# Tuning a helical minibinder against a *Polaribacter* hemerythrin-domain protein

The target is a hemerythrin HHE cation binding domain-containing protein from *Polaribacter*, possibly just one domain of it.

Target sequence: MKATQTHTNFVKWLSAEDMHNDSKEWVLELEFLNDEYLFFEDLMRSYTLQLIDLQDYSKNKKIIEAIGNSRKENDNLKELIREHENKLEILIDGVDQPNEEEAYKNGHKSLLISFKNHLKEHKELKYSLFGIIKEIKKKEKQKRLINVE

Starting binder, 70 residues: MSKKEEAIFLYLEIKGDLVERSMEKIEKAADDESKSIEERMEAVRKEKKKFREELAELEKALEKILKALD

Co-folded model of the target and the binder:
């Protein structure tokens, strides 16, 4: 059946290109997050003493640990996507592998979900850290006003 | 309040303003949907470099002032 075979090859090729483009975009987004993690580390380093203030220590420690874990997950996702791309190259080179094509598509959907959840968690941690830094600034300004009196 | 305490409070105020401006610029650069991801990355990298340089200059200025007050 020529039309069925031609249609199957055409759909396979289109799906592979789309998934490859998704994977490339995801890697770029994760590299972008690396630049933000470095900025978060600069912020945390510049306020080390205030961040370990015992009054808020438990809350600040949880956020700091979560940022570190988020950075590690960022690296893990990049590795998983690279492995995912290696599987795509093998799948494209193979012949008559329909069960592996379906498994690949399901894996792609799972990576998309993990990627989106990671982006959401990163953004939440970013705002939490920025909020902590703004609170430190507010407390330091209040201390100055009291001492001037 | 001692001259040292005044210098430290002024430093903390300038540092706080610098940090807040840097956070705002990084956030705006990161969220600029009119730009490609590569363009947003470059803008964020530029603001990070500026932040590091300005903070380093502020730390040097404080060190000089405290040394002069000894």
């Amino acid at each position: 059946m020529k039309a069925t075979q031609t249609h199957t090859n055409f759909v396979k090729w289109l799906s592979a290109e789309d998934m490859h483009n998704d994977s490339k975009e995801w890697v770029l987004e994760l590299e972008f997050l690396n630049d933000e993690y470095l900025f978060f580390e600069d912020l945390m380093r510049s306020y080390t003493l205030q961040l370990i203030d015992l009054q808020d220590y438990s809350k600040n420690k949880k956020i700091i640990e979560a940022i570190g874990n988020s950075r590690k997950e960022n690296d893990n996702l990049k590795e998983l996507i690279r492995e995912h791309e290696n599987k795509l190259e093998i799948l494209i080179d193979g012949v008559d592998q329909p069960n592996e094509e379906e498994a690949y598509k399901n894996g792609h959907k799972s990576l998309l979900i993990s990627f989106k959840n990671h982006l959401k968690e990163h953004k939440e941690l970013k705002y939490s850290l920025f909020g902590i830094i703004k609170e430190i600034k507010k407390k330091e300004k209040q201390k100055r006003l009291i001492n001037v009196e | 309040m001692s001259k040292k305490e005044e210098a430290i409070f002024l430093y903390l105020e300038i540092k706080g303003d610098l940090v807040e401006r840097s956070m705002e610029k990084i956030e705006k650069a990161a969220d600029d949907e009119s730009k490609s991801i590569e363009e947003r990355m470059e803008a964020v990298r530029k603001e990070k470099k500026k932040f590091r340089e300005e903070l380093a200059e502020l730390e040097k200025a404080l060190e000089k002032i405290l040394k002069a007050l000894d």

The site is almost entirely helical. Along one stretch, the target mixes hydrophobic residues (Leu28, Phe32, Phe39, Leu43, Tyr47) with acidic ones (Glu31, Asp35, Asp42). A second stretch offers Tyr127, Phe130 and Ile133, along with basic residues such as Lys137 and Arg144. The binder's first helix touches both stretches, while its second lies along the acidic one.

All structures and binding changes here come from computational prediction, with no laboratory measurement. Each candidate adds binder mutations to the baseline, the best design so far, and replaces it only if it is predicted to bind better.

## 1. L12A/I26G

Evaluating L12A/I26G predicts a large loss of binding, so the baseline stays. Both mutations trim helix 1. Ala12 only grazes the target's Glu140, and Gly26 gives up the isoleucine's contact with target Phe39. Binder Ser22 and Met23 lose that ring too. Glycine removes hydrophobic surface and tends to loosen helices, making it the likelier culprit, although the pair does not separate the two effects.

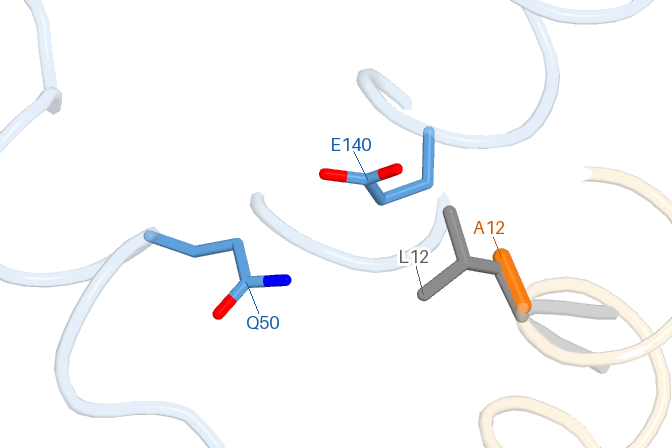
L12A near target Gln50 and Glu140, with the old side chain in gray, the new one in orange and target residues in blue. These views use one predicted model apiece and draw its polar contacts as dashes; the text goes by what most predictions agree on, which may be fewer bonds.

## 2. V19S

According to the model, V19S likely weakens binding severely, and it is dropped. In the baseline, Val19 of helix 1 rests against the target's Tyr47. The serine variant has no reliably predicted arrangement, so its contacts cannot be read. A small polar side chain is plausibly a poor substitute for valine beside an aromatic ring.

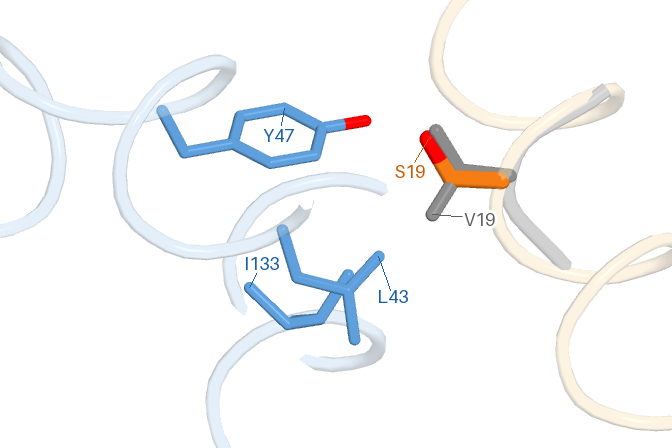
V19S laid onto the baseline pose, with target Leu43, Tyr47 and Ile133.

## 3. F9M

F9M makes essentially no difference to predicted complex formation and is not adopted. Early in helix 1, Phe9 lies against the target's Lys143, Arg144 and Asn147. Methionine keeps only Arg144, which suggests that the ring's wider reach contributes little.

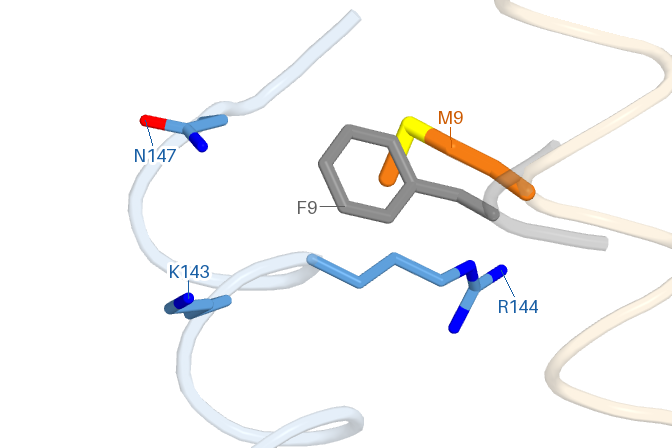
F9M beside target Lys143, Arg144 and Asn147.

## 4. F9Y/R45W

With F9Y/R45W, modelled association is strongly disfavored relative to the baseline, which stands. Tyr9 stays against target Arg144 and forms a hydrogen bond to Asn147. In helix 2, Trp45 hardly reaches target Asp35, with which the arginine made a salt bridge, and binder Lys48 loses its hydrogen bond to the Asp35 backbone. A bulky neutral ring may suit this acidic patch poorly, though neither mutation is tested alone.

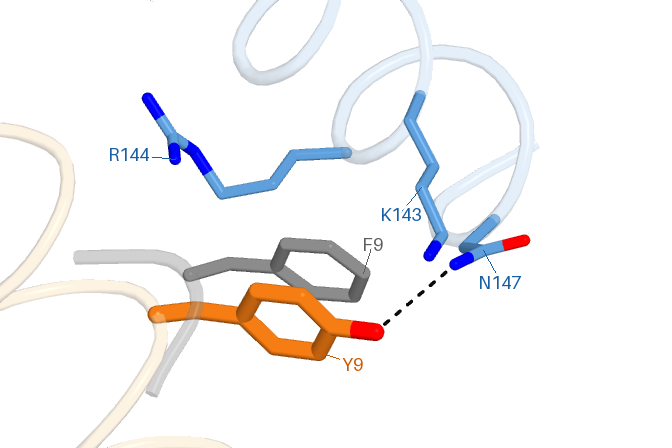
F9Y beside target Lys143, Arg144 and Asn147.

## 5. E20D/E38P

Testing E20D/E38P predicts much poorer binding, and the pair is discarded. Asp20 preserves the salt bridge to target Lys137, although binder Asp17 loses its own. Glu38 only brushed target Leu28, so little direct contact is at stake there. Proline, however, lacks the backbone hydrogen used in helical bonding and may distort the start of helix 2. In keeping with that idea, neighboring Ile37 loses the target's Phe32.

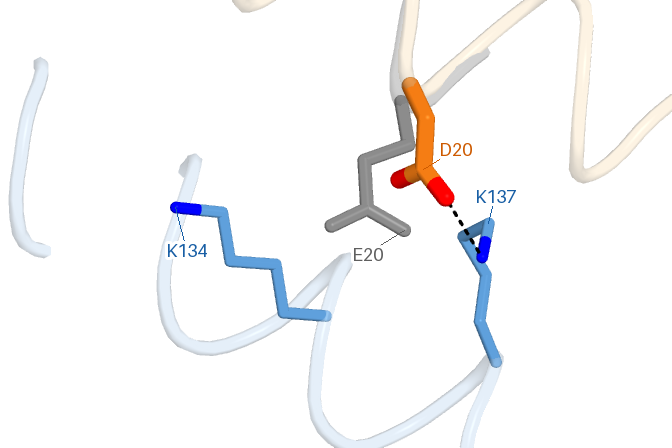
E20D with target Lys134 and Lys137.

## 6. S22W/R45K

The model indicates that S22W/R45K likely diminishes binding greatly, leaving the baseline in place. Originally, Ser22 touches the target's Phe39 and binder Arg45 pairs with target Asp35. The variant cannot be placed on the target with confidence. Lysine conserves the charge, whereas tryptophan adds considerable bulk, so crowding near Phe39 is a reasonable but unproven explanation.

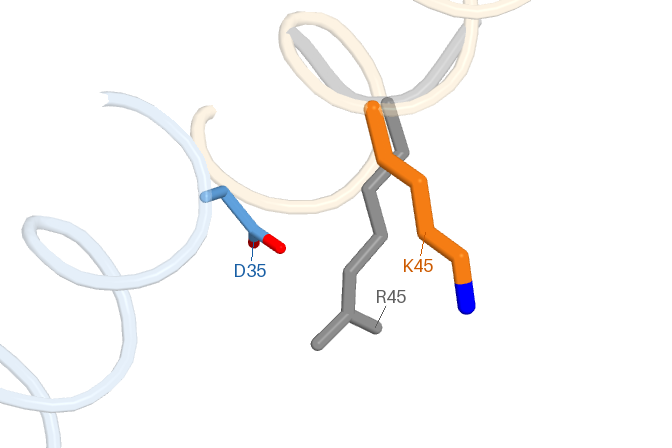
R45K laid onto the baseline pose, with target Asp35.

## 7. V19A/I37E

V19A/I37E brings a large predicted loss in complex formation and is set aside. Again no dependable pose emerges. Alanine, like serine earlier, shrinks the side chain facing target Tyr47. Glu37 puts a negative charge where isoleucine lay against the target's Leu28, Phe32 and acidic Glu29. Either change could be responsible.

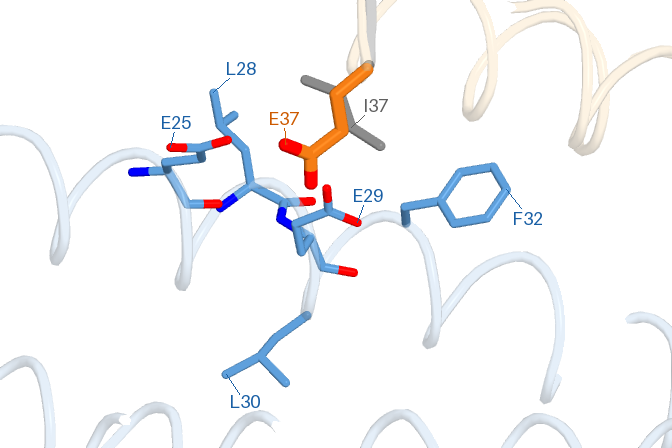
I37E laid onto the baseline pose, with target Glu25, Leu28, Glu29, Leu30 and Phe32.

## 8. V44G/R45G

For the binder carrying V44G/R45G, predicted association falls far below the baseline, so neither mutation is kept. Val44's contact with target Phe32 disappears, as does binder Arg45's salt bridge to target Asp35. Binder Lys48 also loses its charge pairing with Asp35. Beyond stripping these contacts, adjacent glycines probably destabilize helix 2.

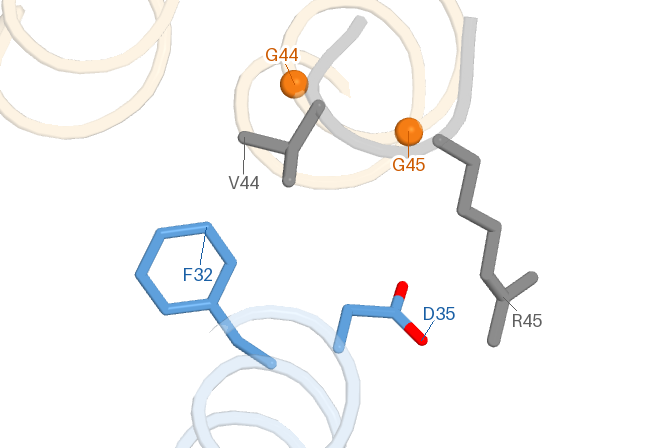
V44G/R45G with target Phe32 and Asp35.

## 9. R45Q/R52K

Assessment of R45Q/R52K predicts substantial harm to binding, and the baseline holds. Gln45 trades the salt bridge with target Asp35 for a hydrogen bond. Lys52 remains positive and still touches target Asp42, but no longer forms a salt bridge with it. Loosening helix 2's hold on both aspartates at once may be what costs so much.

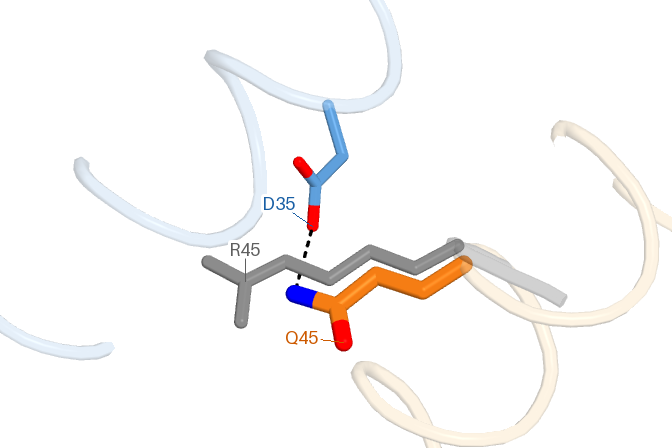
R45Q beside target Asp35.

## 10. A30V

By the model's account, A30V likely reduces binding sharply, and it is rejected. Ala30, late in helix 1, sits against the target's Phe32. Valine keeps that contact and adds Glu36, so lost contacts do not explain the result. Its branched, nonpolar side chain may crowd the spot or shield the target's carboxylate from water.

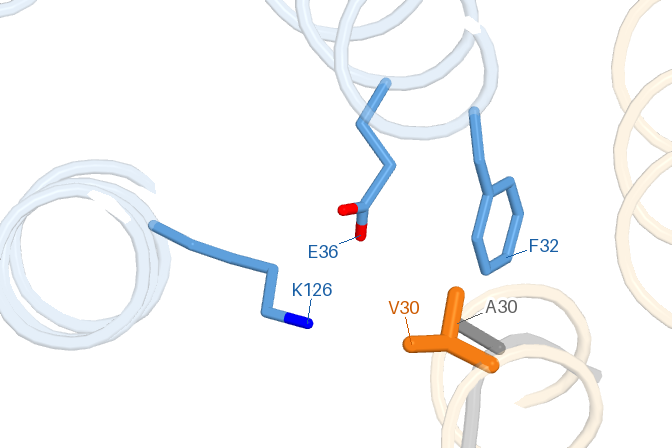
A30V with target Phe32, Glu36 and Lys126.

## 11. M1L/E27Y

The predicted consequence of M1L/E27Y for complex formation is a heavy loss, so the baseline is unchanged. Met1, at the binder's tip, touches target Asn147 and Val148, while Glu27 hydrogen-bonds to target Tyr127. The variant's placement is too uncertain to interpret. Exchanging an acid for a large ring is the more drastic change, but its share of the loss is unknown.

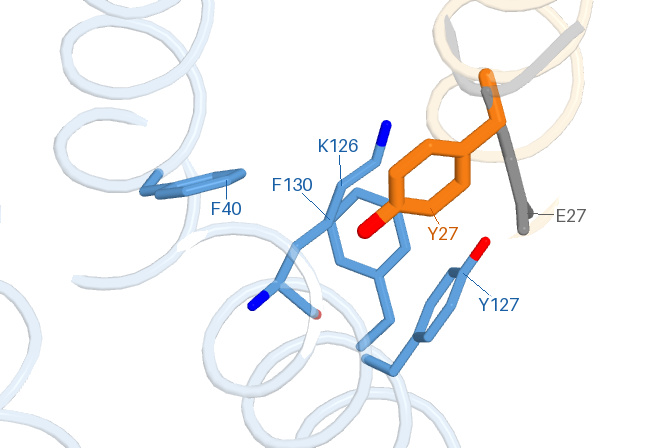
E27Y laid onto the baseline pose, with target Phe40, Lys126, Tyr127 and Phe130.

## 12. E27D

With E27D, modelled association is favored over the baseline, and this candidate becomes the new baseline. Aspartate keeps the hydrogen bond to target Tyr127 and adds a salt bridge to Lys126. One helical turn away, binder Asp31 now pairs with target Lys123. The charge is unchanged, so the gain probably comes from geometry: a side chain one carbon shorter seems to fit this basic patch better.

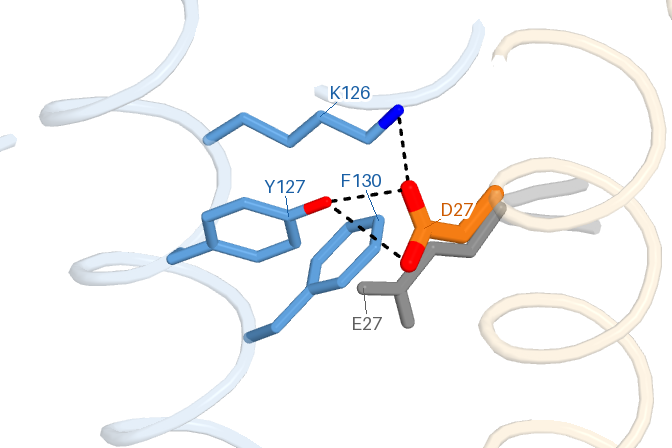
E27D with target Lys126, Tyr127 and Phe130.

## 13. M41R/K48R

Evaluation of M41R/K48R predicts improved binding, and both mutations join E27D in the baseline. Met41 lay against target Phe32. Arg41 retains that contact, forms salt bridges to target Glu31 and Asp35, and hydrogen-bonds to the Glu31 backbone. At position 48, arginine shifts the salt bridge from target Asp35 to Asp42 while resting on Leu38 and Phe39.

Arginine plausibly suits this mixed surface because its long stem can cover hydrophobic residues while its charged tip reaches acids. The pair gains even though binder Arg52 now lies near the target's similarly charged Arg45. The credit cannot be divided between the two mutations.

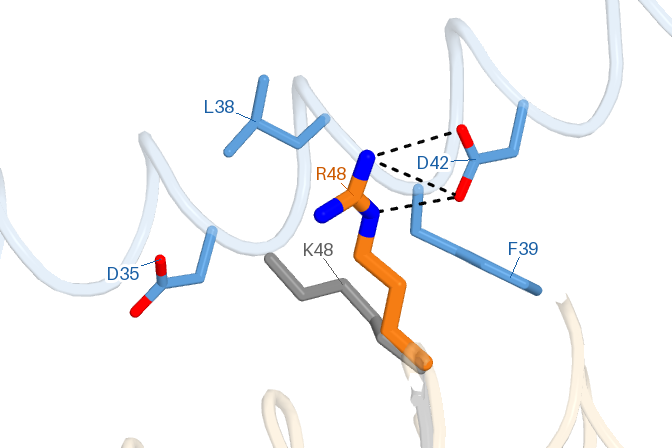
K48R with target Asp35, Leu38, Phe39 and Asp42.

## 14. L12D

The model suggests that L12D likely has little effect on binding, and it is not carried forward. Aspartate replaces leucine's contact with target Glu140 by a close approach of like charges, and binder Glu13 loses its salt bridge to target Arg144. Tolerance of both changes implies that this end of the interface bears little load. It also strengthens the suspicion against I26G in candidate 1.

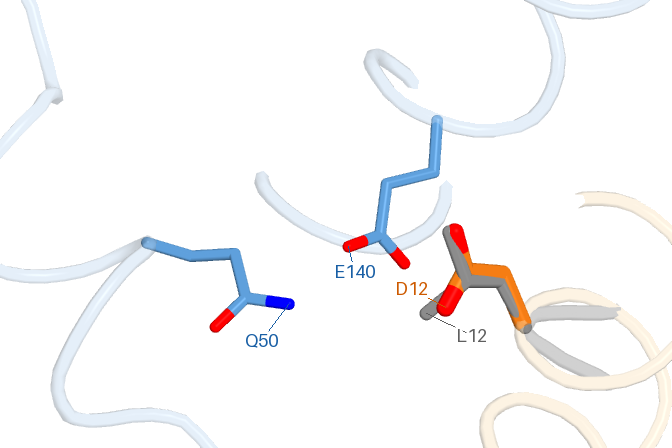
L12D near target Gln50 and Glu140.

## 15. F9E

F9E leaves predicted complex formation about the same, so the baseline keeps Phe9. Glutamate touches target Arg144 without forming a salt bridge and lets go of Lys143. As with methionine, removing the ring costs nothing evident. An opposite charge nearby does not guarantee a useful pairing.

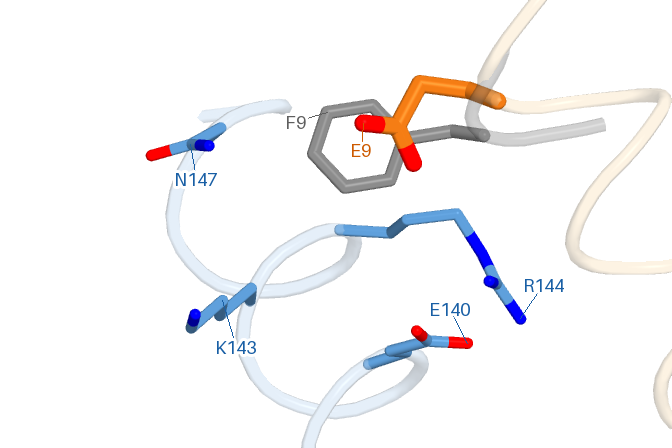
F9E with target Glu140, Lys143, Arg144 and Asn147.

## 16. E20M/I37L

For the binder carrying E20M/I37L, computed association is on par with the baseline, which remains. Met20 gives up the salt bridge to target Lys137 but lies against both Lys134 and Lys137, whose stems offer nonpolar surface. Leu37 keeps target Leu28 and Glu29 while losing Phe32. Binder Arg52 also loses its salt bridge to target Asp42. The new packing may offset these losses, or the lost contacts may be dispensable here.

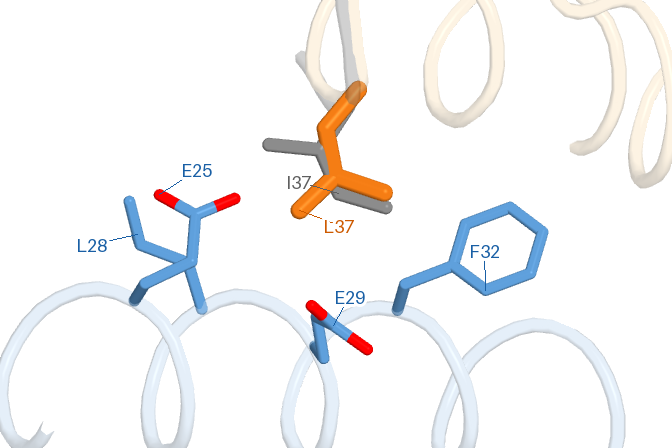
I37L with target Glu25, Leu28, Glu29 and Phe32.

## 17. A30S/D31N

Evaluating A30S/D31N predicts neither help nor harm to binding, and the pair is not retained. Ser30 stays against target Phe32 and hydrogen-bonds to Glu36. Asn31 exchanges the salt bridge with target Lys123 for a hydrogen bond to Tyr127. Set beside the valine result, this suggests that position 30 accepts a small, unbranched side chain, even a polar one.

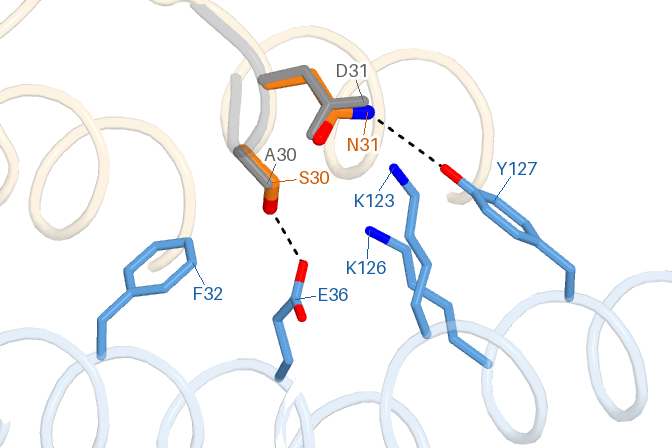
A30S/D31N with target Phe32, Glu36, Lys123, Lys126 and Tyr127.

## 18. R45Q

From what the model says, R45Q alone likely leaves binding much as it is, and the baseline stays. As in candidate 9, glutamine hydrogen-bonds to target Asp35 in place of a salt bridge. That earlier loss may therefore have come from R52K. Alternatively, binder Arg41, which now also pairs with Asp35, may make the charge at position 45 redundant. Because the baseline has changed, the comparison cannot settle which.

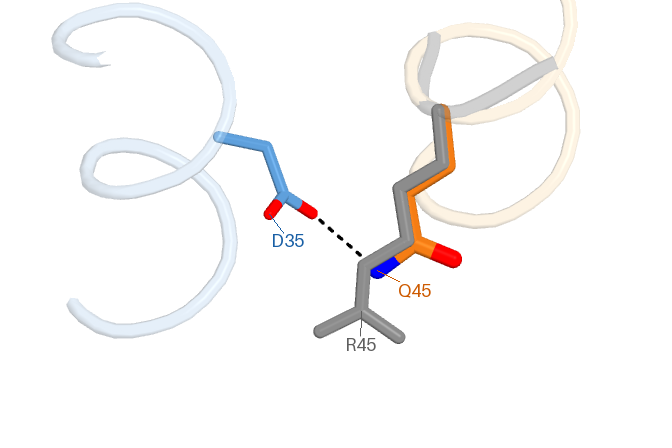
R45Q beside target Asp35.

## What this target wants

The best design overall is candidate 13, carrying E27D/M41R/K48R. It has a confidently modelled interface and is predicted to bind better than the starting binder.

Final sequence: MSKKEEAIFLYLEIKGDLVERSMEKIDKAADDESKSIEERREAVRKERKKFREELAELEKALEKILKALD

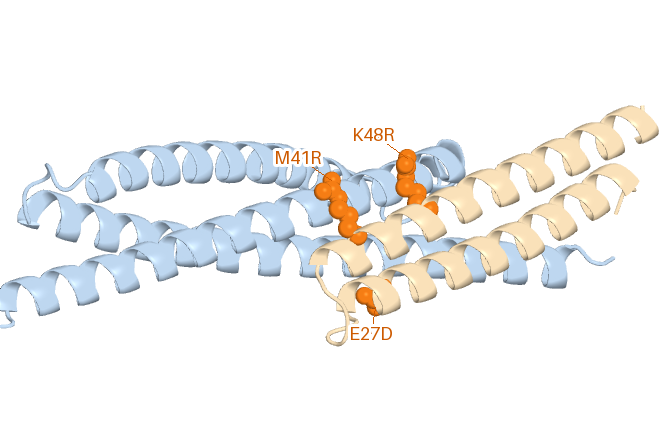
The final complex, with the target in pale blue, the binder in pale orange and the side chains that differ from the start as orange spheres.

The predictions favor a hydrophobic center flanked by well-placed charges. In the center, they support keeping binder Val19 against target Tyr47 and, less directly, Ile26 against Phe39 and Val44 against Phe32. Binder Met23 and Phe51 also sit in this core, though neither is tested. Position 30 appears to need a small side chain, and position 37 accepts leucine as well as isoleucine.

Around the center, the predictions favor a short acid at binder position 27, facing target Lys126 and Tyr127. They also favor arginines at 41 and 48 together, spanning target Glu31, Asp35 and Asp42. With those in place, position 45 can be neutral and polar, while Arg52 is safest left alone. Binder positions 9 and 12 look permissive, and 20 and 31 tolerate some change.

The clearest things to avoid are serine at binder position 19 and valine at 30. With less certainty, since they appear only in pairs, the predictions also argue against glycine or proline in the contacting helices, large rings at 22, 27 or 45, and an acid at 37.